# Reshaping a nanobody against a Flavobacteriales sorting domain

The target is a secretion system C-terminal sorting domain-containing protein from a Flavobacteriales bacterium: MIIQPTMLNTSSAIEIQIQENSGTMVIKYNPQTDRTIYDLCDLNGRVIQTGPIHQEETVLDISSLSARKYVMLIVDGDRVISQRVTLAA

The starting binder is a nanobody, numbered sequentially along its chain: QVQLVESGGGLVQSGDSLRLSCTASGRGFIYLIMGWYRQAPGKRRELVADIRLYGRTRYADSVKGRFTISRDNTKDTVYLQMNSLKPEDTAVYYCNALDLLTLPNYWGKGTQVTVSS

The site is a face of strands bearing the target's hydrophobic Val71, Leu73, Val75 and Val80, along with Asp39 and the stretch from Ser82 to Arg84. Loops beside it supply Arg35, Asp78 and the run from Asp42 to Val47. All structures and binding changes here are computed, and none has been checked by measurement.

Each mutant is compared with the baseline, the best design so far. Substitutions always belong to the binder.

## R56D, L100R, T102W and L103T

The binder's Arg56, in CDR2, forms a salt bridge with target Asp39. In CDR3, Leu100 rests on target Leu43, Asn44 and Val71, Thr102 makes a backbone hydrogen bond to Arg84, and Leu103 lies along Ser82 to Arg84.

With these substitutions, the binder is predicted to bind less readily. No reliable pose emerges. Placing an acid opposite Asp39 is one plausible cause, and giving up the leucines is another.

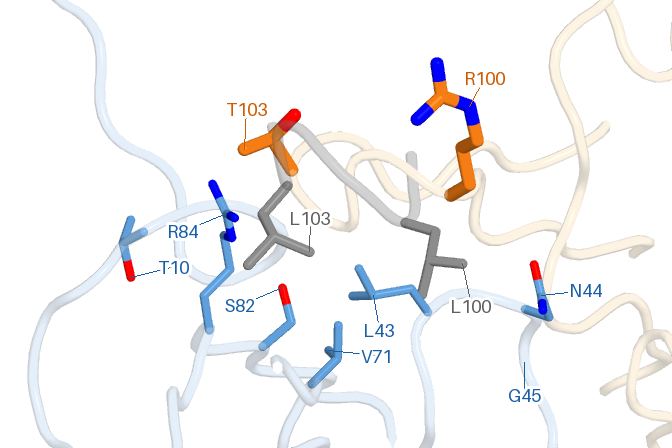
L100R and L103T near target Leu43, Val71 and Arg84, with old side chains in gray, new ones in orange and target residues in blue. Throughout, dashed lines are the polar contacts of just the one model drawn; the text goes by what most predictions agree on, which may be fewer bonds.

## L32Y, D50W, R56Q and T102I

Binder Leu32, in CDR1, sits against target Gly45 and Leu73, while Asp50, in CDR2, grazes Val80. Arg56 and Thr102 bond to target Asp39 and Arg84, respectively.

This set weakens the predicted interaction, and the placement is uncertain. The large aromatics may crowd the interface, and glutamine cannot supply arginine's charge.

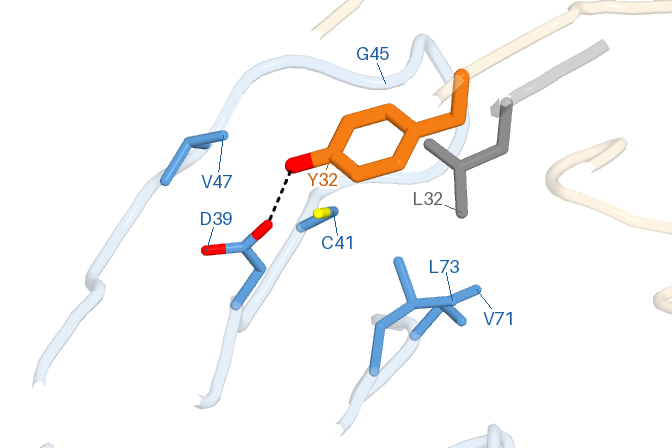
L32Y near target Cys41, Gly45 and Leu73.

## R58V

Binder Arg58, in CDR2, leans on target Val75 and hydrogen-bonds to the backbone of Gly77.

Against the baseline, R58V ranks lower for predicted binding and has no dependable pose. Valine's side chain cannot hydrogen-bond, and its branching close to the backbone may fit poorly here.

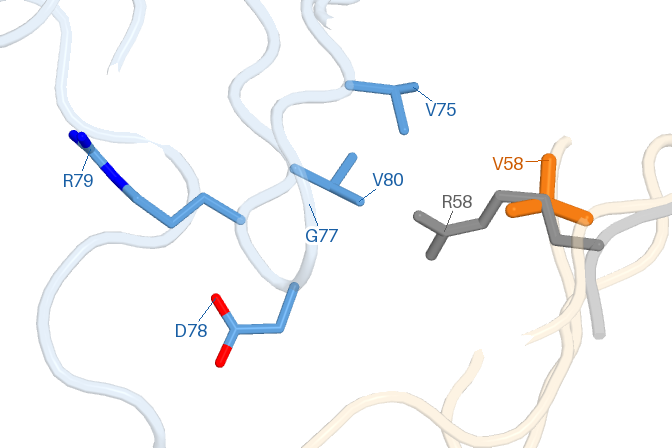
R58V near target Val75, Gly77 and Asp78.

## I33L, R56M, R58Y and L103H

Binder Ile33, in CDR1, touches target Leu73 and Val80. Arg56 pairs with target Asp39, Arg58 meets Val75 and Gly77, and Leu103 covers Ser82 to Arg84.

The computed effect is unfavorable, with no settled binding mode. Losing the salt bridge may matter, but all three CDRs change at once.

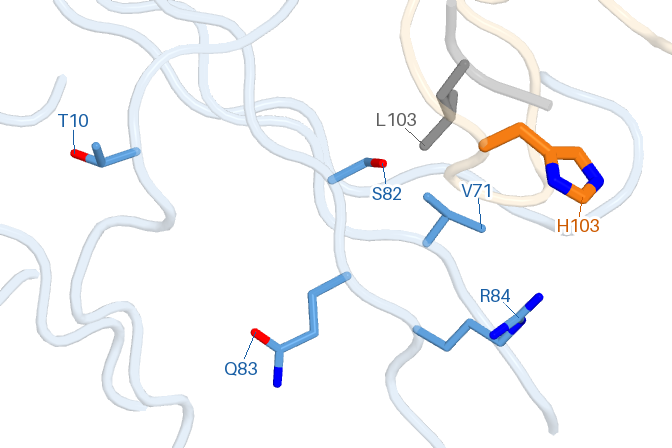
L103H near target Ser82, Gln83 and Arg84.

## R52H and L98K

Binder Arg52, in CDR2, also forms a salt bridge with target Asp39. Leu98, in CDR3, contacts target Ser82.

This mutant is expected to bind less readily, and its position on the target is unresolved. Lysine may bring an unwelcome charge close to the hydrophobic face, though the histidine could also be responsible.

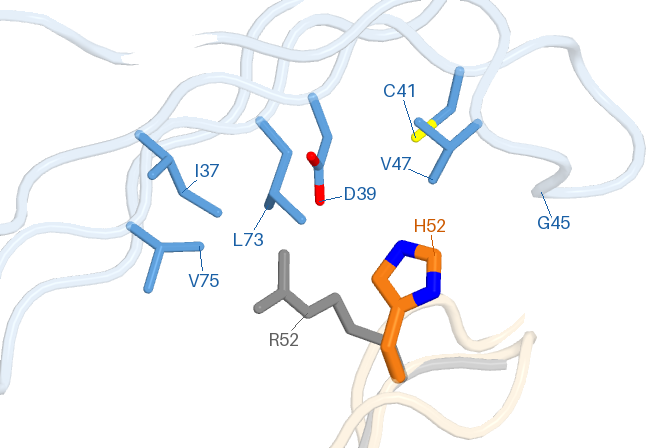
R52H, laid onto the baseline's pose, near target Asp39, Cys41 and Leu73.

## R52D and L100Q

Here the substitutions replace binder Arg52, partner to target Asp39, and Leu100, which nestles against Leu43, Asn44 and Val71.

The pair weakens the modelled interaction and yields no convincing complex. Asp52 would probably repel Asp39, while glutamine may suit the partly hydrophobic patch less well than leucine.

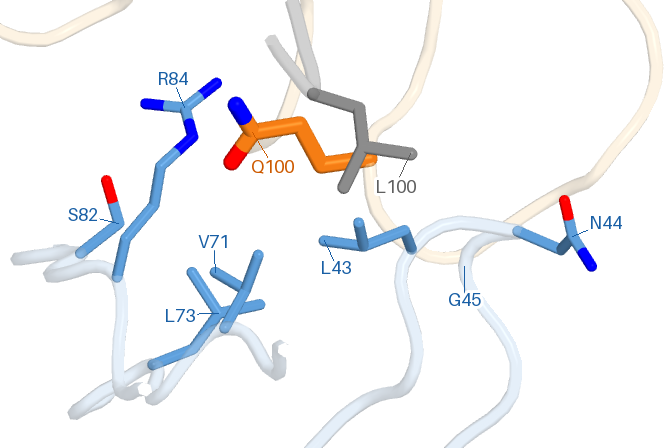
L100Q near target Leu43, Asn44 and Val71.

## R58T and L103E

Binder Arg58 reaches target Val75 and Gly77, and Leu103 lies over Ser82, Gln83 and Arg84.

The mutant ranks below the baseline for predicted binding, without a trustworthy pose. Threonine branches as valine does and may share its problem. Glutamate might seem a natural partner for Arg84, but any attraction is not enough to rescue this pair.

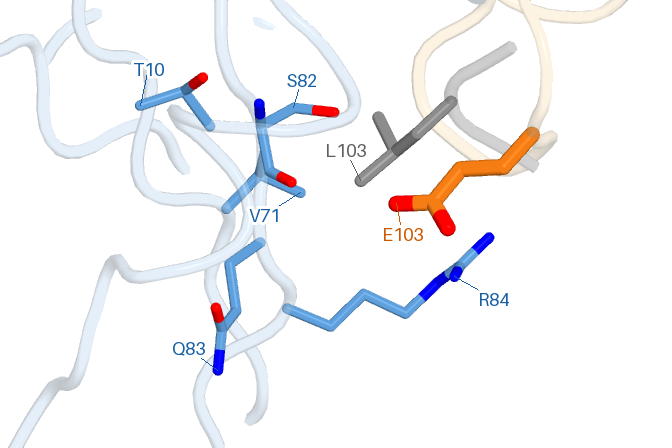
L103E near target Ser82, Gln83 and Arg84.

## L98F and L101F

In the binder's CDR3, Leu98 touches target Ser82, and Leu101 hydrogen-bonds to Arg84 through its backbone.

The predicted effect on binding is unfavorable, and the docking is ambiguous. Both positions stay hydrophobic, so ring size or shape is the likelier difficulty.

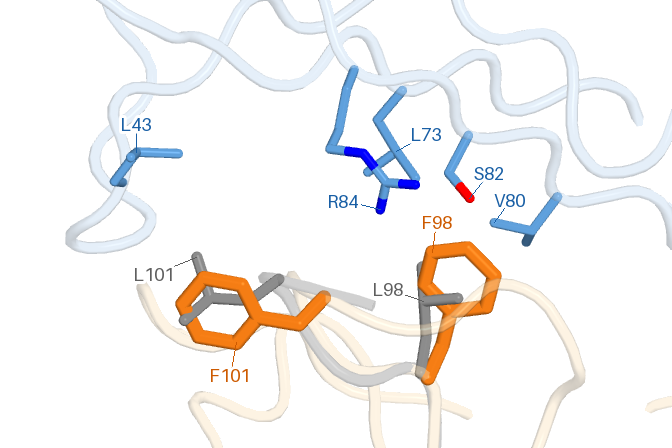
L98F and L101F, laid onto the baseline's pose, near target Leu73, Ser82 and Arg84.

## Y31F, R52Q, Y54W and P104E

Binder Tyr31 in CDR1 and Pro104 in CDR3 have no lasting target contact. Arg52 pairs with target Asp39, while Tyr54, in CDR2, hydrogen-bonds to the Asn44 backbone and rests on Gly45 and Arg46.

The binder is now predicted to bind more readily, and this mutant becomes the baseline.

Gln52 hydrogen-bonds to Asp39, Trp54 keeps the tyrosine's contacts, and Phe31 and Glu104 remain out of steady contact. Binder Asp61 gains a salt bridge with target Arg35, Leu100 shifts from Val71 toward Gly45, and Leu53 and Leu98 loosen against Gly45 and Ser82, respectively. Tryptophan's broader ring may cover the target loop better, but no substitution can be credited alone.

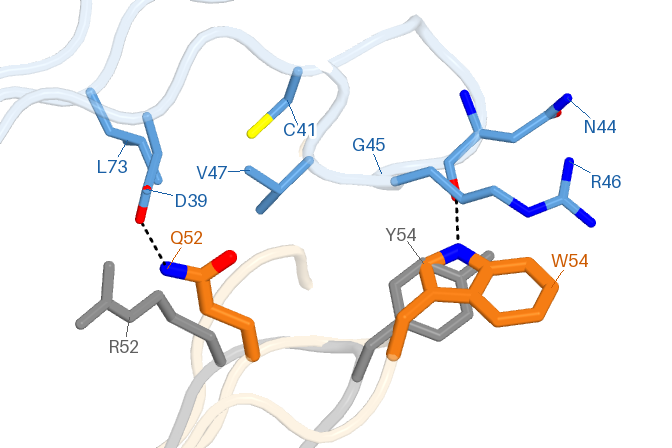
Y54W and R52Q near target Asp39, Asn44, Gly45 and Arg46.

## R56H and L100D

In this baseline, binder Arg56 both presses against target Asp39 and pairs with its charge. Leu100 rests on target Asn44 and Gly45.

These substitutions greatly weaken the predicted interaction, leaving no clear pose. Histidine is shorter than arginine and mostly neutral, and Asp100 would put an acid near the loop carrying target Asp42. Either could be costly.

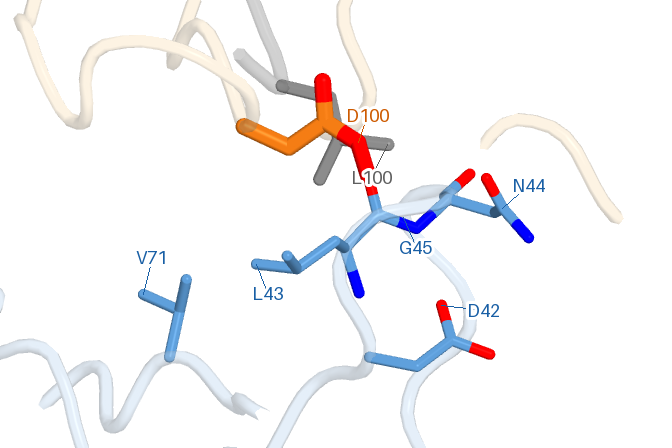
L100D near target Asp42, Asn44 and Gly45.

## I33M, D50G, L98F and L100F

Binder Ile33 contacts target Leu73, and Leu100 contacts Asn44 and Gly45. Asp50 only brushes Val80, as Leu98 does Leu73 and Ser82.

This mutant falls far below the baseline in predicted binding and cannot be placed reliably. The phenylalanines may be too bulky, or glycine may loosen the base of CDR2.

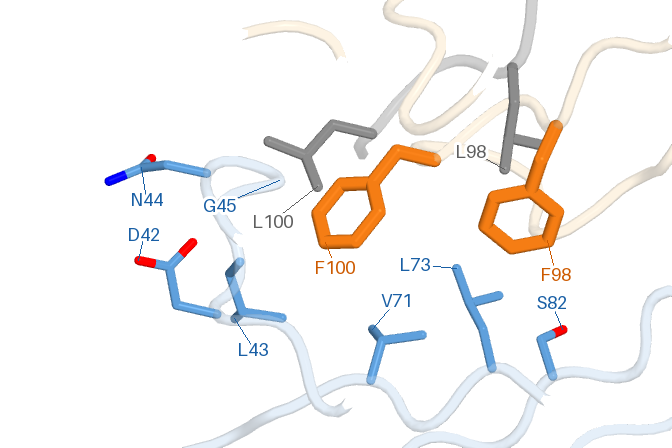
L100F and L98F near target Asn44, Gly45, Leu73 and Ser82.

## D50I and L100E

Binder Asp50 sits at the edge of target Val80, and Leu100 lies against Asn44 and Gly45.

The computed effect is unfavorable. Ile50 now meets target Val75, Glu100 meets Leu43, and binder Arg58 picks up Ile37, but Gln52 loses its hydrogen bond to Asp39. Isoleucine looks compatible with its neighbor, so the acid at position 100 is the likelier, though unproven, liability.

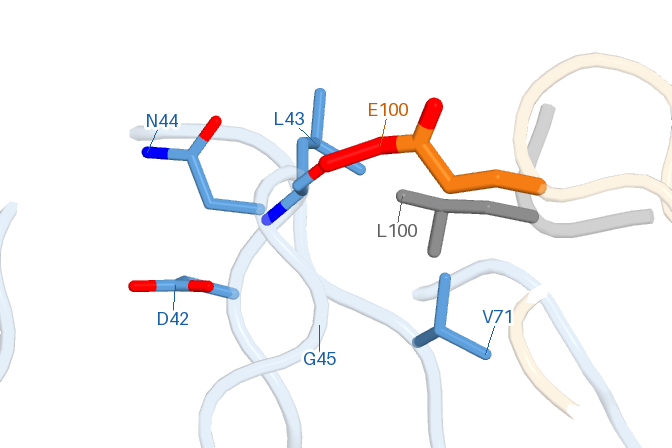
L100E near target Asp42, Leu43 and Asn44.

## L53A and L103V

Binder Leu53, in CDR2, lightly touches target Asn44 and Gly45. Leu103 now spans target Val71 as well as Ser82 to Arg84.

The trimmed binder is predicted to bind far less readily, with no stable placement. Leu103 has the broader contact, so valine's shorter reach may be the larger loss.

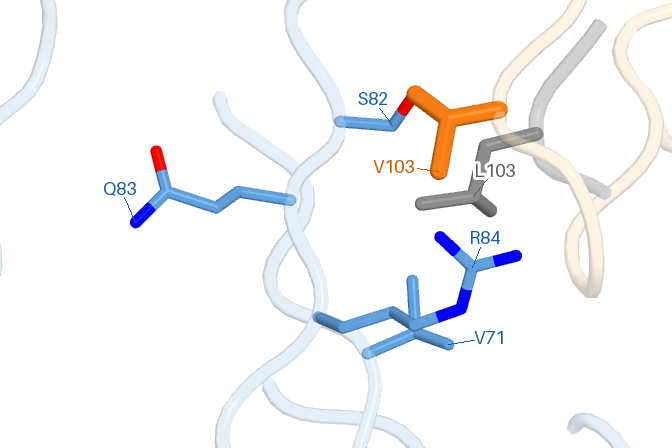
L103V, laid onto the baseline's pose, near target Val71, Ser82 and Arg84.

## D50L and L101G

Binder Asp50 skims target Val80, and Leu101 offers a backbone hydrogen bond to Arg84.

This pair strengthens the predicted interaction and is carried forward as the baseline.

Gly101 keeps the backbone bond, which needs no side chain, and Leu50 lightly meets target Val75 and Val80. Binder Arg56 gains a hydrogen bond to target Thr50, and Arg58 gains one to the Arg35 backbone. Gln52 loses its bond to Asp39, and Leu100 slips off Gly45. Removing a charge beside the valines may help, as may glycine's flexibility, but their shares are unknown.

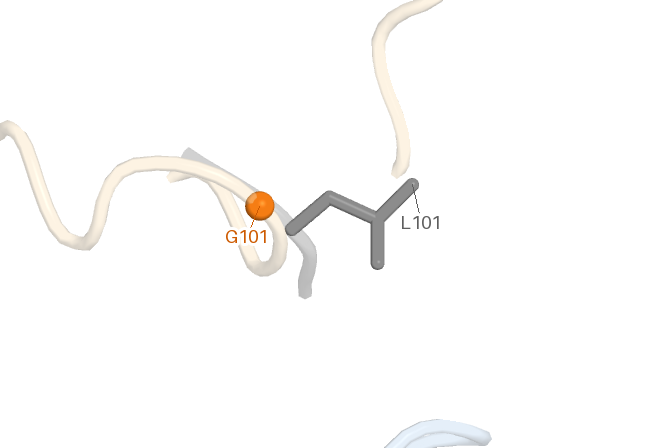
L101G, with no target residue close enough to be drawn.

## F29D

Binder Phe29, in CDR1, makes no persistent contact with the target.

F29D ranks above the baseline for predicted binding and takes its place. Asp29 also stays clear of the target, while binder Leu100 regains Gly45. The contacts do not readily explain the gain, which may come indirectly through loop shape.

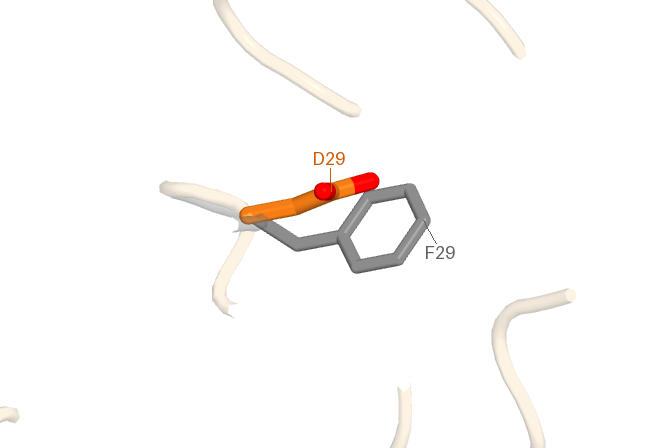
F29D, with no target residue near enough to be shown.

## L32I, L98F, L100T and L103I

Binder Leu32 touches target Gly45 and Leu73, and Leu98 grazes Leu73 and Ser82. Leu100 covers Asn44 and Gly45, and Leu103 covers Val71 and Ser82 to Arg84.

The predicted effect is strongly unfavorable, and no credible pose remains. Isoleucine and threonine branch nearer the backbone than leucine, which may spoil the fit. L98F, present in earlier losing mutants, is another suspect.

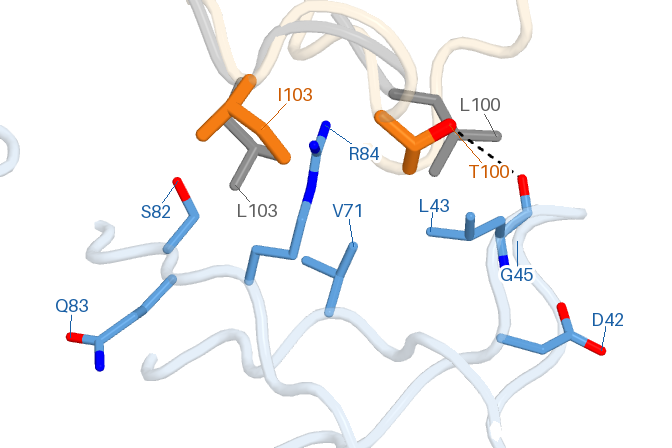
L100T and L103I near target Gly45, Val71 and Arg84.

## Q52L and L53I

Binder Gln52 now makes only glancing contact with target Asp39, Cys41, Val47 and Leu73. Leu53 is similarly loose against Asn44 and Gly45.

The mutant is expected to bind about as before, so the baseline stays. Leu52 settles on target Leu73, Ile53 on Gly45 and binder Arg58 on Ile37. The added packing brings no clear benefit.

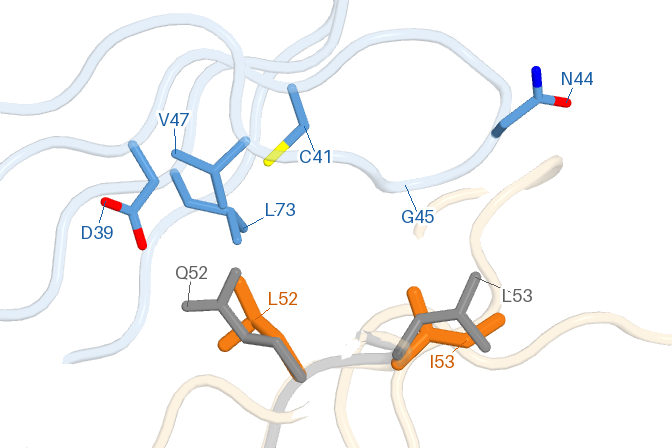
Q52L and L53I near target Asp39, Gly45 and Leu73.

## Q52L

This substitution changes only binder Gln52, on the fringe of target Asp39, Cys41, Val47 and Leu73.

It leaves the predicted interaction essentially unchanged and is not kept. Leu52 again reaches Leu73, but binder Leu47 loses its packing on target Asp78, and Arg58 lets go of Arg35 and Val75. The gains and losses may cancel.

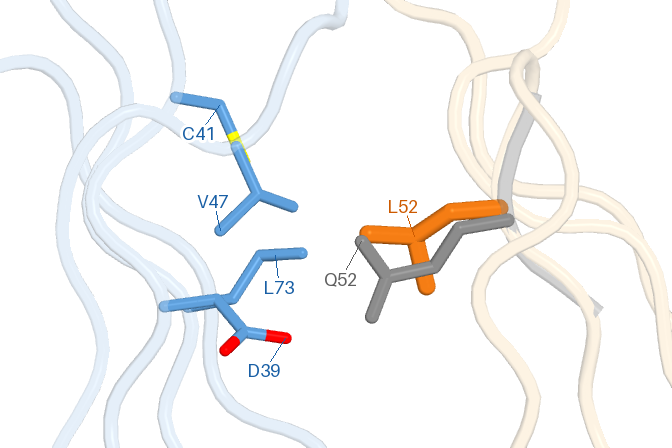
Q52L near target Asp39, Cys41, Val47 and Leu73.

## R58N

Binder Arg58 now hydrogen-bonds to the backbone of target Arg35 and rests on Val75.

R58N ranks about level with the baseline for predicted binding and is not adopted. Asn58 keeps the Val75 contact without the hydrogen bond, suggesting that neither that bond nor the charge is essential in this background. Valine's earlier loss may reflect its shape or the different baseline.

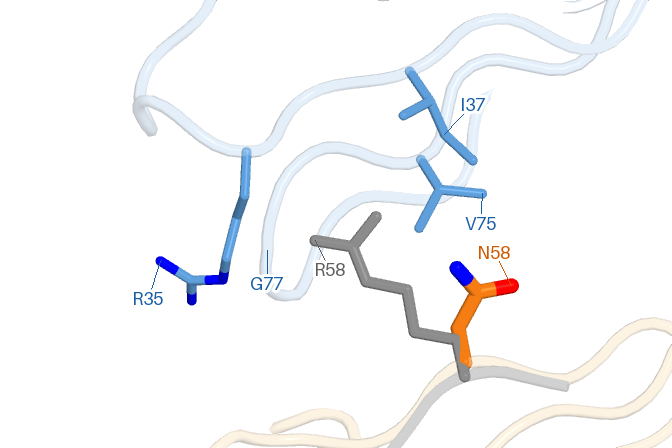
R58N near target Arg35, Ile37 and Val75.

## The best design

The best design carries F29D, Y31F, D50L, R52Q, Y54W, L101G and P104E: QVQLVESGGGLVQSGDSLRLSCTASGRGDIFLIMGWYRQAPGKRRELVALIQLWGRTRYADSVKGRFTISRDNTKDTVYLQMNSLKPEDTAVYYCNALDLGTLENYWGKGTQVTVSS

Its predicted binding is far better than the starting nanobody's, and its interface is modelled with confidence.

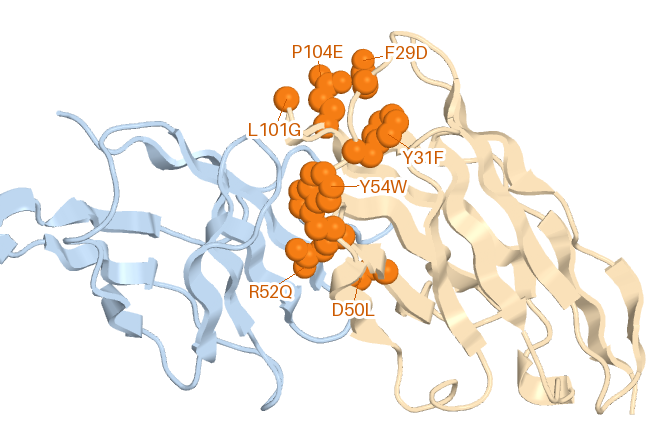
The whole final complex, with the target in pale blue, the binder in pale orange and side chains that differ from the start as orange spheres.

## What this target wants

The predictions favor aliphatic side chains on the strand face, with binder Leu32 and Ile33 on target Leu73, and Leu103 across Val71 and Ser82 to Arg84. On the target's loop, they favor Leu100 against Asn44 and Gly45, and an aromatic at binder position 54 that hydrogen-bonds to the Asn44 backbone, tryptophan in the best design.

Binder Arg56 supplies the positive charge for target Asp39. The framework contributes too, with Leu47 against target Asp78 and Asp61 paired with Arg35, although binder Lys64 puts a like charge nearby.

Other positions allow more freedom. Binder position 101 bonds to Arg84 through its backbone and accepts glycine, in the company of leucine at 50. Position 52 takes glutamine or leucine, and 58 takes arginine or asparagine. Aspartate is favored over phenylalanine at 29, away from the target.

The predictions discourage valine at 58 and any replacement tried for Leu32, Ile33, Arg56, Leu98, Leu100 or Leu103. Those six positions were only changed in combination, so the case for each is suggestive. The safest reading is to preserve their shapes and the charge opposite Asp39, and to keep acids away from position 100.